A histidine on a helix of the target marked the middle of this binding site, with a hydrophobic stretch of a second helix beside it. The target was the MTTase N-terminal domain of tRNA-2-methylthio-N(6)-dimethylallyladenosine synthase from Ehrlichia chaffeensis, and the binder was a 94-residue miniprotein. All the structures and binding outcomes here came from a predictive model, and none was measured.

Target sequence: QGLYIKSYGCQMNVYDSLIMENIIKPLGFTVVNEPSEANIVILNTCHIREKASEKLYSELGKMRKIQETKDLTIVVAGCVAQAEGEQIFARAPFVDIVVGPQSIHTLPELIIKARR

Starting binder: GSKKKKKVSYDEIDGEPEEVEYYKKYSRAFKKFHELVQKYIDENKDGKSEEEIKKLFTKFFKEFNKEFKKNKNEEDFDEEFLEEIFEKIAKKIQ

Co-folded model of the target and the binder:
């Protein structure tokens, strides 16, 4: 089971990716370097400017294509997730989880719920 | 795209609540442990690079995950127990 995390922009907490990797590891996922090898993809964006949002949706389009051919859970994390919330689901209804920076510790339970 | 929402009744399906409750317990314990590690690192970060700090976090979390697995039958990971685990790991890492 593969886990792919891609971070965009500078950041708020430079350690968020490291936290997410370690808290998700007991679910049996191994970090992979390609989204096509993953069963969970986390797009972590910490830019709240308009161009960061456009980049997010461009990357989500690529993840949607992969999701059409295999079982893939798509997670949006970071400051854009906190700022846009429900709007992410409206623009990208194929996204499974949206989680803000102060809620990343809830990812194990959210992943279990989303993958059932 | 398929429907992303799955309707599940917690009061109807065995198994799922137990797994979810386990990971809620894990997440709460991990979060509290993370706070202890953050405090330790803030107190001991003088002269350390960002990469050294990342390695230190990783060492603590790796050891915590081992300890949590060993103690999965513990009823609670309360603050006192987590502080004991933290002290054990900190001594080991020093």
């Amino acid at each position: 089971q593969g886990l792919y995390i891609k971070s965009y922009g500078c950041q708020m907490n430079v350690y968020d990716s490291l936290i997410m990797e370690n808290i998700i590891k007991p679910l049996g996922f191994t970090v992979v370097n390609e989204p096509s090898e993953a069963n969970i993809v986390i797009l972590n964006t910490c830019h709240i400017r308009e161009k960061a949002s456009e980049k997010l949706y461009s990357e989500l389009g690529k993840m949607r294509k992969i999701q059409e051919t295999k079982d893939l859970t798509i997670v949006v994390a970071g400051c854009v997730a906190q700022a846009e919330g429900e709007q992410i689901f409206a623009r990208a209804p194929f996204v499974d989880i949206v989680v803000g920076p102060q809620s990343i510790h809830t990812l194990p339970e959210l992943i279990i719920k989303a993958r059932r | 795209g398929s429907k992303k929402k799955k309707k599940v009744s917690y009061d109807e399906i065995d198994g799922e609540p137990e797994e979810v409750e386990y990971y809620k317990k894990y997440s709460r314990a991990f979060k509290k442990f993370h706070e202890l590690v953050q405090k330790y690192i803030d107190e001991n970060k003088d002269g350390k690079s960002e990469e050294e700090i990342k390695k230190l976090f990783t060492k603590f979390f790796k050891e915590f995950n081992k300890e949590f697995k060993k103690n999965k039958n513990e009823e609670d990971f309360d603050e006192e127990f987590l502080e004991e685990i933290f002290e054990k790991i900190a001594k080991k890492i020093q």

The binder began with a long loop and met the target mainly through two helices. Its first helix ran past the target's His105, Ile23, Pro108 and Ile112, while its second covered the target's Tyr15, Leu18 and Asn22. Each design added a few mutations to the current lead and was compared with it.

We begin with K4V/E19N/F30L. The binder's Lys4, in the loop, had touched the target's Phe89. In the first helix, Glu19 lay against the target's Ile112, and Phe30 against its Asn22, Ile23 and His105. The design was predicted to bind worse, so the starting binder remained the lead. Val4 met the target's Leu110 instead, Asn19 only grazed Ile112, and Leu30 lost Asn22. The smaller side chains may have covered the surface less well.

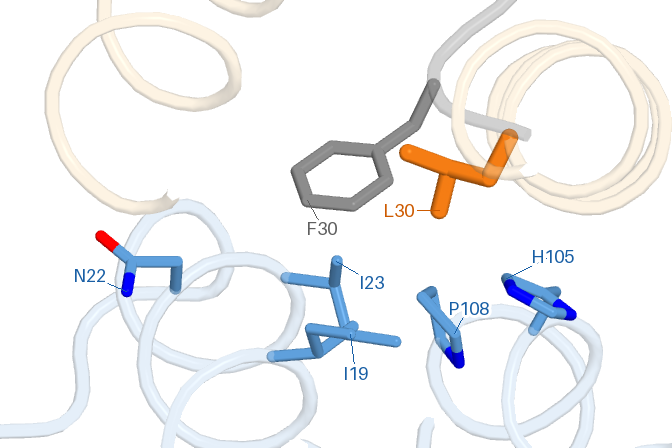
F30L near the target's Asn22, Ile23 and His105, with the old side chain gray, the new one orange and target residues blue. In every panel, a dashed line is a polar contact in that particular model; the discussion ignores those that don't recur across predictions.

In V8Y/D11K/D14G/T58N, the three loop residues had no lasting target contact, and Thr58, in the second helix, just brushed the target's Leu18. The result was a predicted gain, and all four mutations entered the current lead. The binder shifted, and Asn58 rested on Leu18 while hydrogen-bonding to the target's Asn22. Pairing two amides is a plausible reason, since the new loop residues still made no steady contact, but T58N was never tested alone.

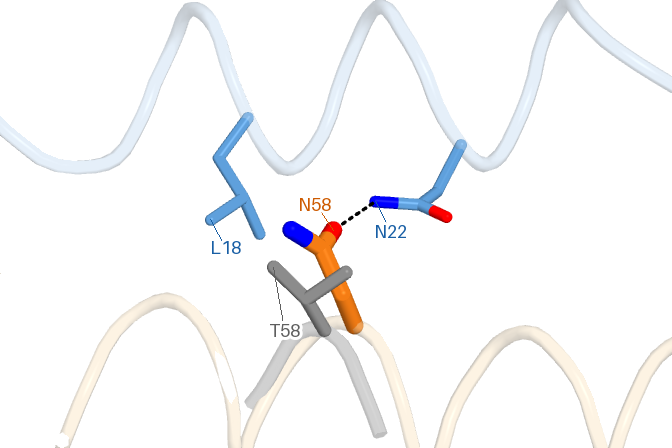
T58N beside the target's Leu18 and Asn22.

Y10H/K31R/K54V/F57Q changed the binder's Tyr10, which was free of the target, and Lys31, which leaned on the target's His105. Lys54 and Phe57 both covered the target's Tyr15 and Leu18. The calculation strongly disfavored this design and could not place it reliably. A short valine and a polar glutamine may have removed too much cover from that hydrophobic patch.

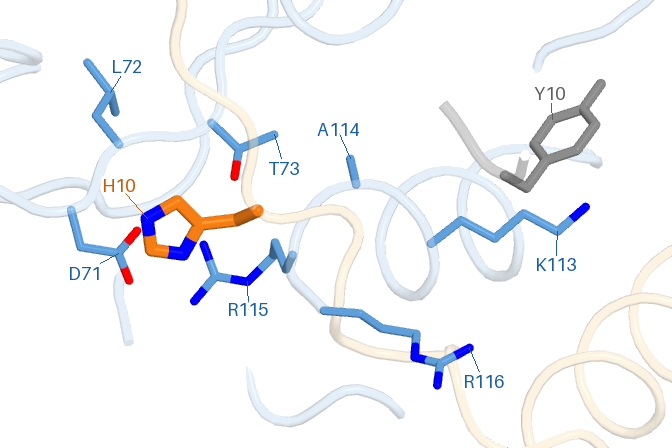
Y10H, overlaid on the earlier pose, near the target's Lys113, Ala114 and Arg116.

E16R/Y26E/F57H/F61Y altered a loop salt bridge, from the binder's Glu16 to the target's Lys113, and three aromatic residues. Tyr26 lay on the target's Ile23, Pro26 and Pro108, Phe57 on its Tyr15 and Leu18, and Phe61 on its Leu18, Ile19 and Asn22. A large predicted loss followed, with no dependable binding geometry. Reversing a paired charge and putting polar groups against greasy surfaces could both have contributed.

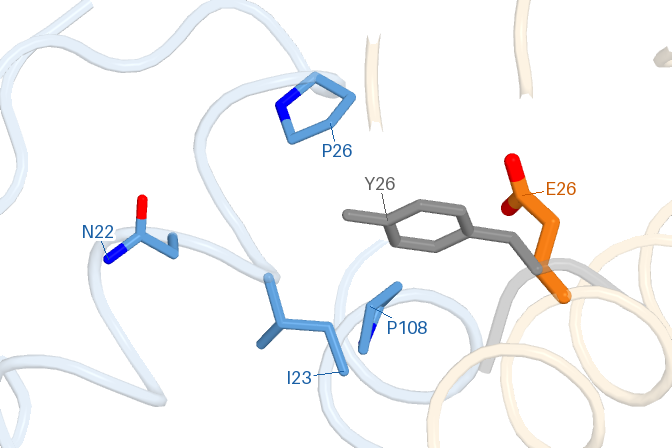
Y26E, overlaid on the earlier pose, with the target's Ile23, Pro26 and Pro108.

Next came I13Y/F30L/K31T/E50Y. The binder's Ile13 had skimmed the target's Arg116, Phe30 and Lys31 had shared the target's His105, and Glu50 had touched its Val14. This design was predicted to bind much worse, and its position was uncertain. Shrinking two neighbors of His105 at once may have left it poorly covered, though the new tyrosines could also have mattered.

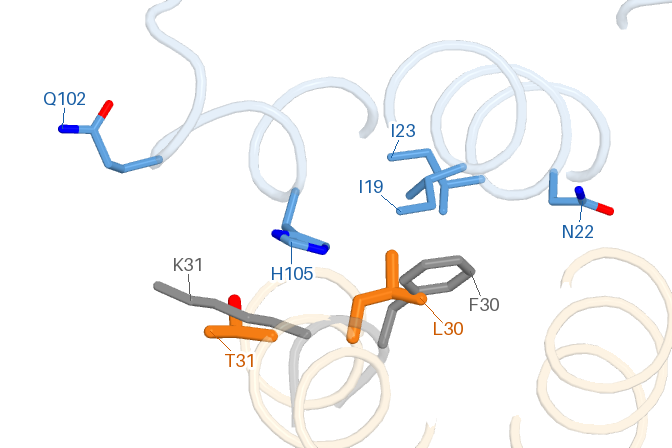
F30L and K31T around the target's Ile23 and His105.

K7M/S27H/K31Y replaced the binder's Lys7, which had no steady partner, and two residues facing the target's His105: Ser27 hydrogen-bonded to its backbone, and Lys31 lay against it. The combination was predicted to be strongly deleterious, and no trustworthy complex emerged. A serine can approach a backbone closely, so a ring in its place may simply not have fitted.

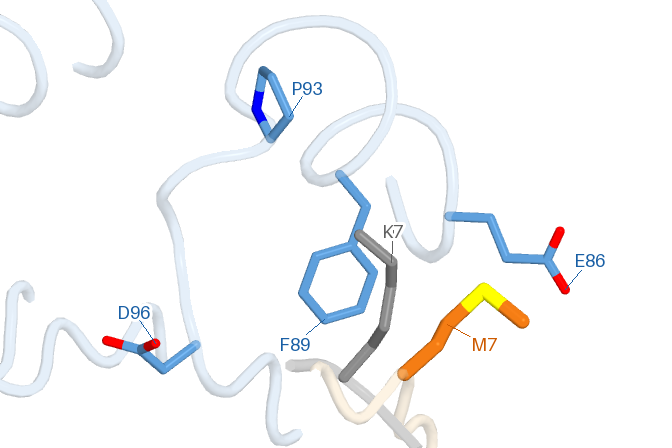
K7M near the target's Phe89, Pro93 and Asp96.

With K24R/K31H/E50Q, the old binder residues were Lys24, against the target's Glu109 and near its like-charged Lys113, Lys31 on its His105, and Glu50 on its Val14. The calculation disfavored the design. In a shifted pose, Arg24 formed a salt bridge with Glu109 but stayed near Lys113, His31 kept His105, and Gln50 only brushed Val14 and Tyr15. The binder's loop even gained contacts, so the interface offered no clear explanation.

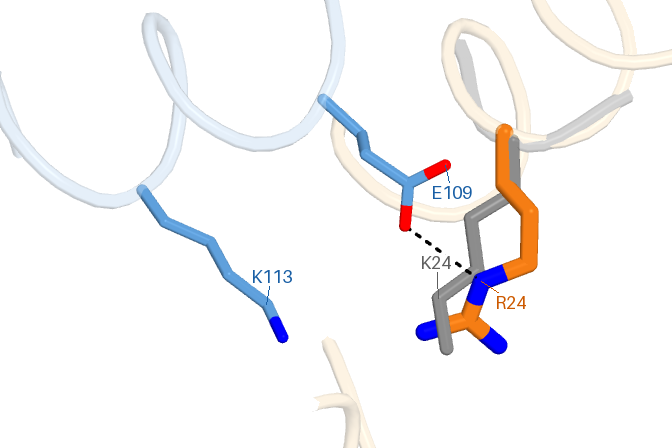
K24R with the target's Glu109 and Lys113.

K5Q/I13T/E19Y involved lighter contacts. The binder's Lys5 had grazed the target's Ala114 and Arg116, Ile13 had grazed Arg116, and Glu19 had rested on the target's Ile112. The predicted loss was large. The binder moved, Gln5 and Thr13 had no steady partners, and Tyr19 kept Ile112. These modest changes did not account for the size of the loss.

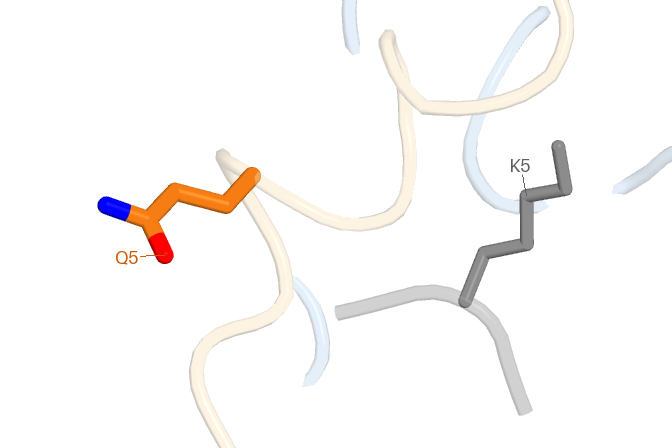
K5Q, with the old binder overlaid on the new pose and no target residue near enough to draw.

In S9A/I13M/Y26N/K31A, the binder's Ser9 had been free and Ile13 at the fringe of the target's Arg116. Tyr26 had spanned the target's Ile23, Pro26 and Pro108, and Lys31 had touched its His105. Binding was predicted to be far worse, without a reliable placement. Asparagine, like glutamate before it, probably could not replace a broad ring on that nonpolar surface.

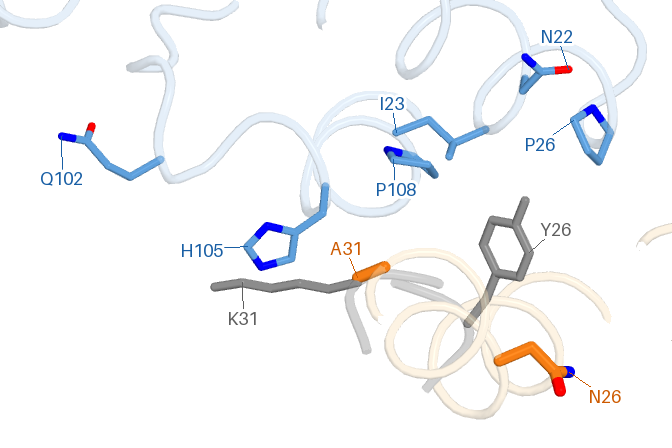
Y26N and K31A with the target's Ile23, Pro26, His105 and Pro108.

K7R/V20I/S27V/K54A changed the binder's unengaged Lys7, Val20 against the target's Lys113, Ser27 at the backbone of the target's His105, and Lys54 over its Tyr15 and Leu18. This set was heavily disfavored by the calculation, which left the complex ill defined. Valine has no hydroxyl for the hydrogen bond, and alanine lacks lysine's long carbon chain, so either loss might have been responsible.

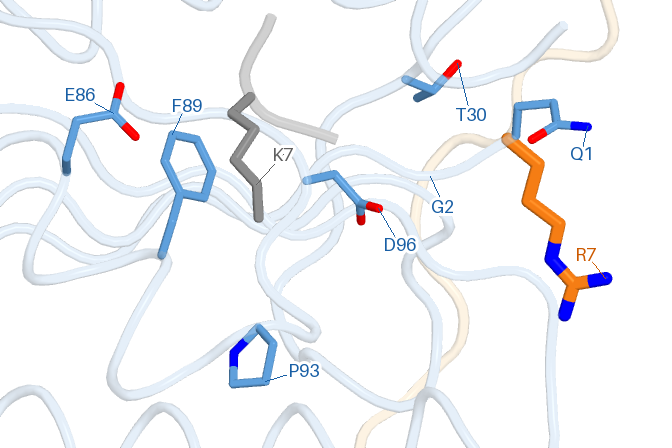
K7R, overlaid on the earlier pose, near the target's Glu86, Phe89 and Asp96.

K4Q/S9H/F30E combined two binder loop positions that had no steady contact in the lead with Phe30, which sat on the target's Asn22, Ile23 and His105. It brought a large predicted loss and no credible arrangement. F30E was the likeliest cause, because burying a carboxylate against an isoleucine is costly.

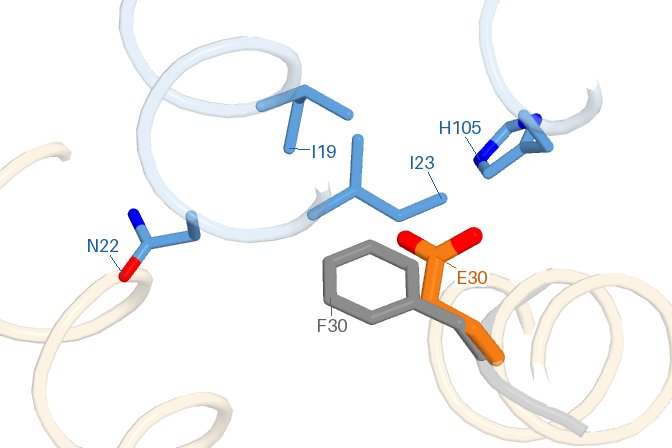
F30E, overlaid on the earlier pose, among the target's Ile19, Asn22, Ile23 and His105.

For K7R/E16A/P17L/S27K, the binder's Lys7 and Pro17 had no regular partners, Glu16 was paired with the target's Lys113, and Ser27 was bonded to the backbone of the target's His105. The design was predicted to bind far worse and could not be positioned with confidence. Histidine, valine and now lysine at binder position 27 had all accompanied large losses, suggesting a need for something small and polar.

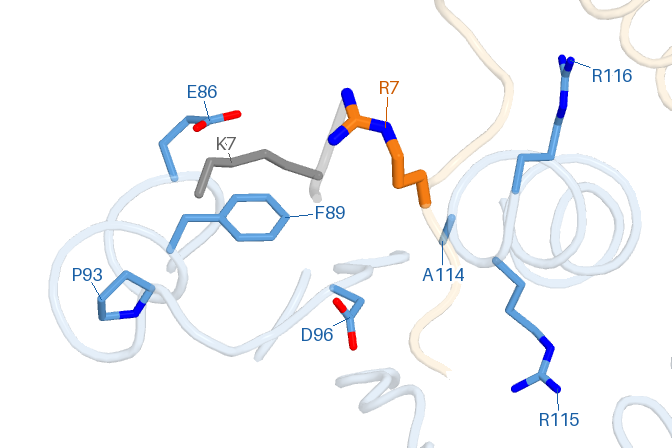
K7R, overlaid on the earlier pose, near the target's Phe89, Pro93 and Asp96.

Y10D/P17G/F61H took two binder loop residues without steady contacts, along with Phe61, which covered the target's Leu18, Ile19 and Asn22. It was predicted to be strongly deleterious. The pose changed, with Asp10 and Gly17 just reaching the target's Lys113 and Arg116, respectively. His61 kept only Asn22, and the binder's His34 lost its hydrogen bond to the target's His105. A smaller, more polar ring at position 61 may have loosened the helices' hold.

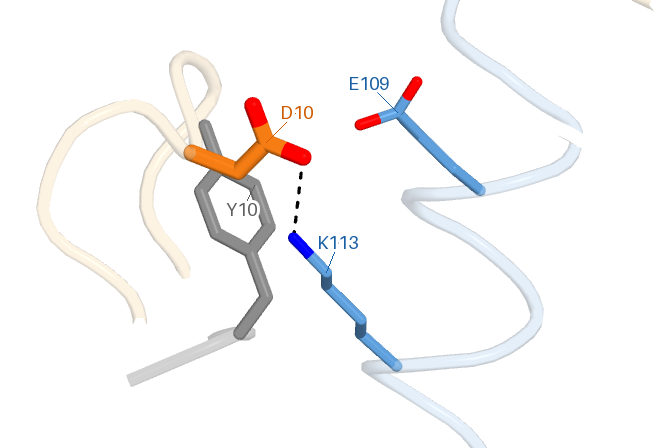
Y10D, with the old binder overlaid on the new pose, near the target's Glu109 and Lys113.

In K6L/Y8D/Y23K, the binder's Lys6 and Tyr8 had no steady hold, whereas Tyr23 lay across the target's Leu27, Pro108, Glu109 and Ile112. The calculation disfavored it by a wide margin and gave no dependable pose. A flexible, charged lysine was probably a poor substitute for a ring on this mostly hydrophobic patch.

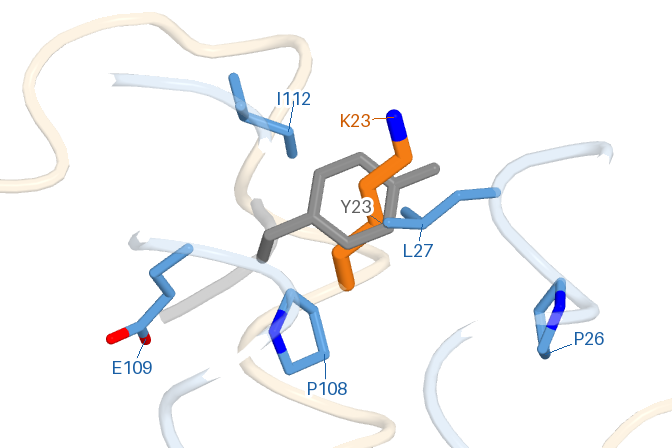
Y23K with the target's Leu27, Pro108, Glu109 and Ile112.

Y10E/P17D/F57M changed the binder's Tyr10 and Pro17, both without steady contacts, and Phe57, on the target's Tyr15 and Leu18. This design was predicted to bind better and became the current lead. In a shifted pose, Glu10 touched the target's Ser103, Asp17 formed a salt bridge with its Arg116, and Met57 kept both of the phenylalanine's partners. The new charge pair may have anchored the loop while methionine preserved the hydrophobic cover, though no mutation was isolated.

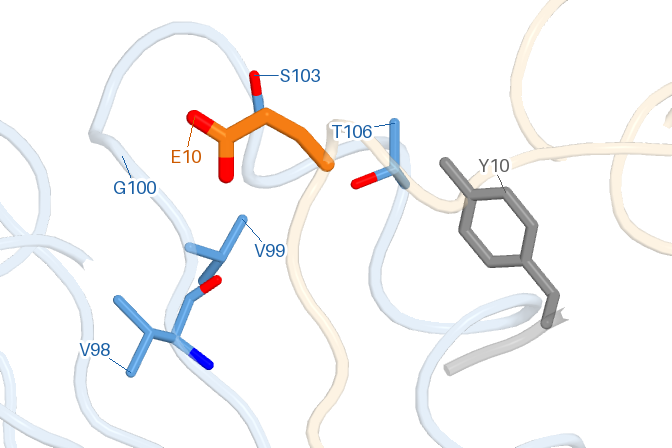
Y10E, with the old binder overlaid on the new pose, near the target's Val98, Ser103 and Thr106.

E16Y/E19Q/K24R/H34K was built on that lead. There the binder's Glu16 grazed the target's Lys113, Glu19 touched its Ile112 and paired with Arg116, and Lys24 lay on its Glu109. The binder's His34 touched the target's Ile19 and hydrogen-bonded to His105. The outcome was a large predicted loss. Tyr16 had no steady contact, Gln19 traded the salt bridge for a hydrogen bond, and Lys34 lost the bond to His105. Arg24 again paired with Glu109, which apparently did not make up for the weakened links.

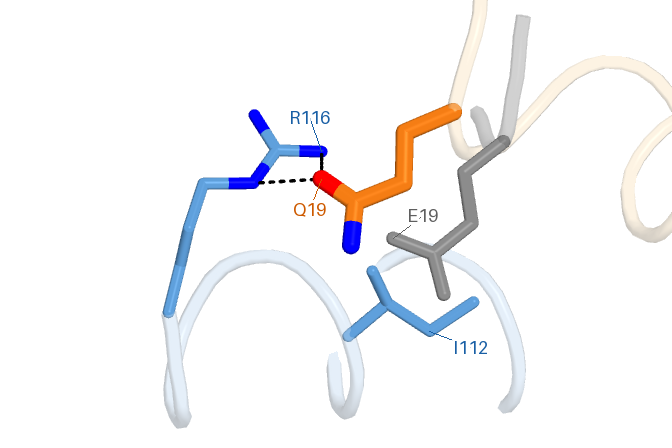
E19Q beside the target's Ile112 and Arg116.

Y8E/Y26P/F30L/N65K changed four engaged binder residues. Tyr8 now made backbone hydrogen bonds with the target's Asp96 and Val98 and lay against its Lys113 and Ala114. Tyr26 covered the target's Ile23, Pro26 and Pro108, Phe30 its Asn22, Ile23 and His105, and both Tyr26 and Asn65 bonded to the Asn22 backbone. Predicted binding was much worse, with no reliable placement. Three rings were gone, and the proline may also have distorted the first helix.

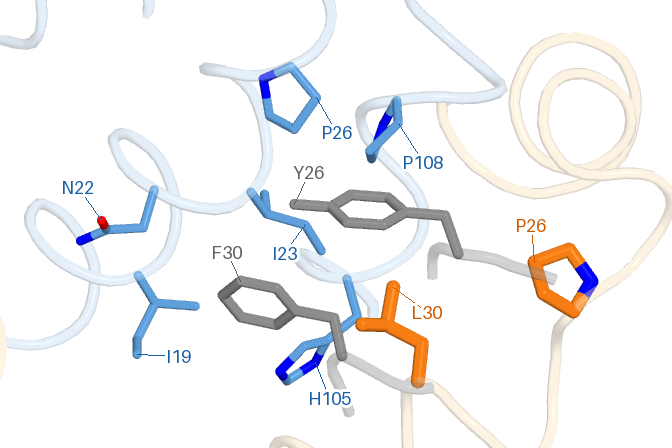
Y26P and F30L, overlaid on the earlier pose, with the target's Asn22, Ile23, His105 and Pro108.

The best design overall therefore carried V8Y/D11K/D14G/T58N and Y10E/P17D/F57M. It was predicted to bind better than the starting binder, with a confidently modelled interface.

Final binder: GSKKKKKYSEKEIGGEDEEVEYYKKYSRAFKKFHELVQKYIDENKDGKSEEEIKKLMNKFFKEFNKEFKKNKNEEDFDEEFLEEIFEKIAKKIQ

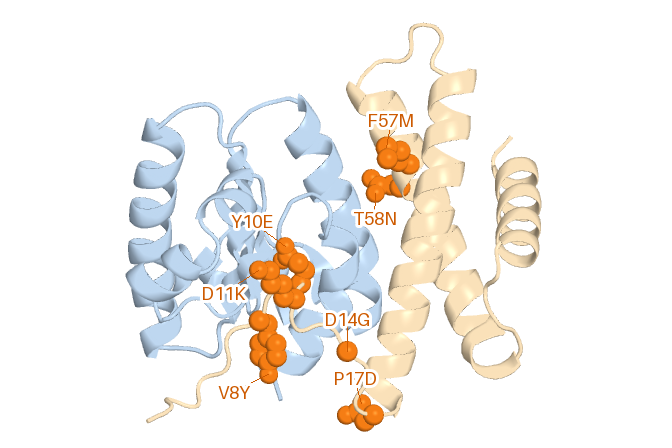
The final complex, with the target pale blue, the binder pale orange and side chains that differ from the start as orange spheres.

So what did this target want? Mutations always came in groups, so each preference is an inference. In the binder's first helix, the predictions favored aromatic rings at 23, 26 and 30, over the target's Ile23, Pro26, Leu27, Pro108 and Ile112. Around the target's His105, they favored the binder's small Ser27, long Lys31 and hydrogen-bonding His34.

In the second helix, they favored nonpolar cover for the target's Tyr15, Leu18 and Ile19, supplied by the chain of Lys54, a methionine or phenylalanine at 57, and Phe61. The binder's Asn58 and Asn65 offered hydrogen bonds to the target's Asn22. At the edge, the favored design placed acids at binder positions 17 and 19 against the target's Arg116, with the loop around Tyr8 lying along the target's Asp96 and Val98. The predictions argued against shrinking the first helix's aromatic residues, putting polar or charged groups on the hydrophobic patches, enlarging the binder's Ser27, or giving up established polar links for a new salt bridge elsewhere.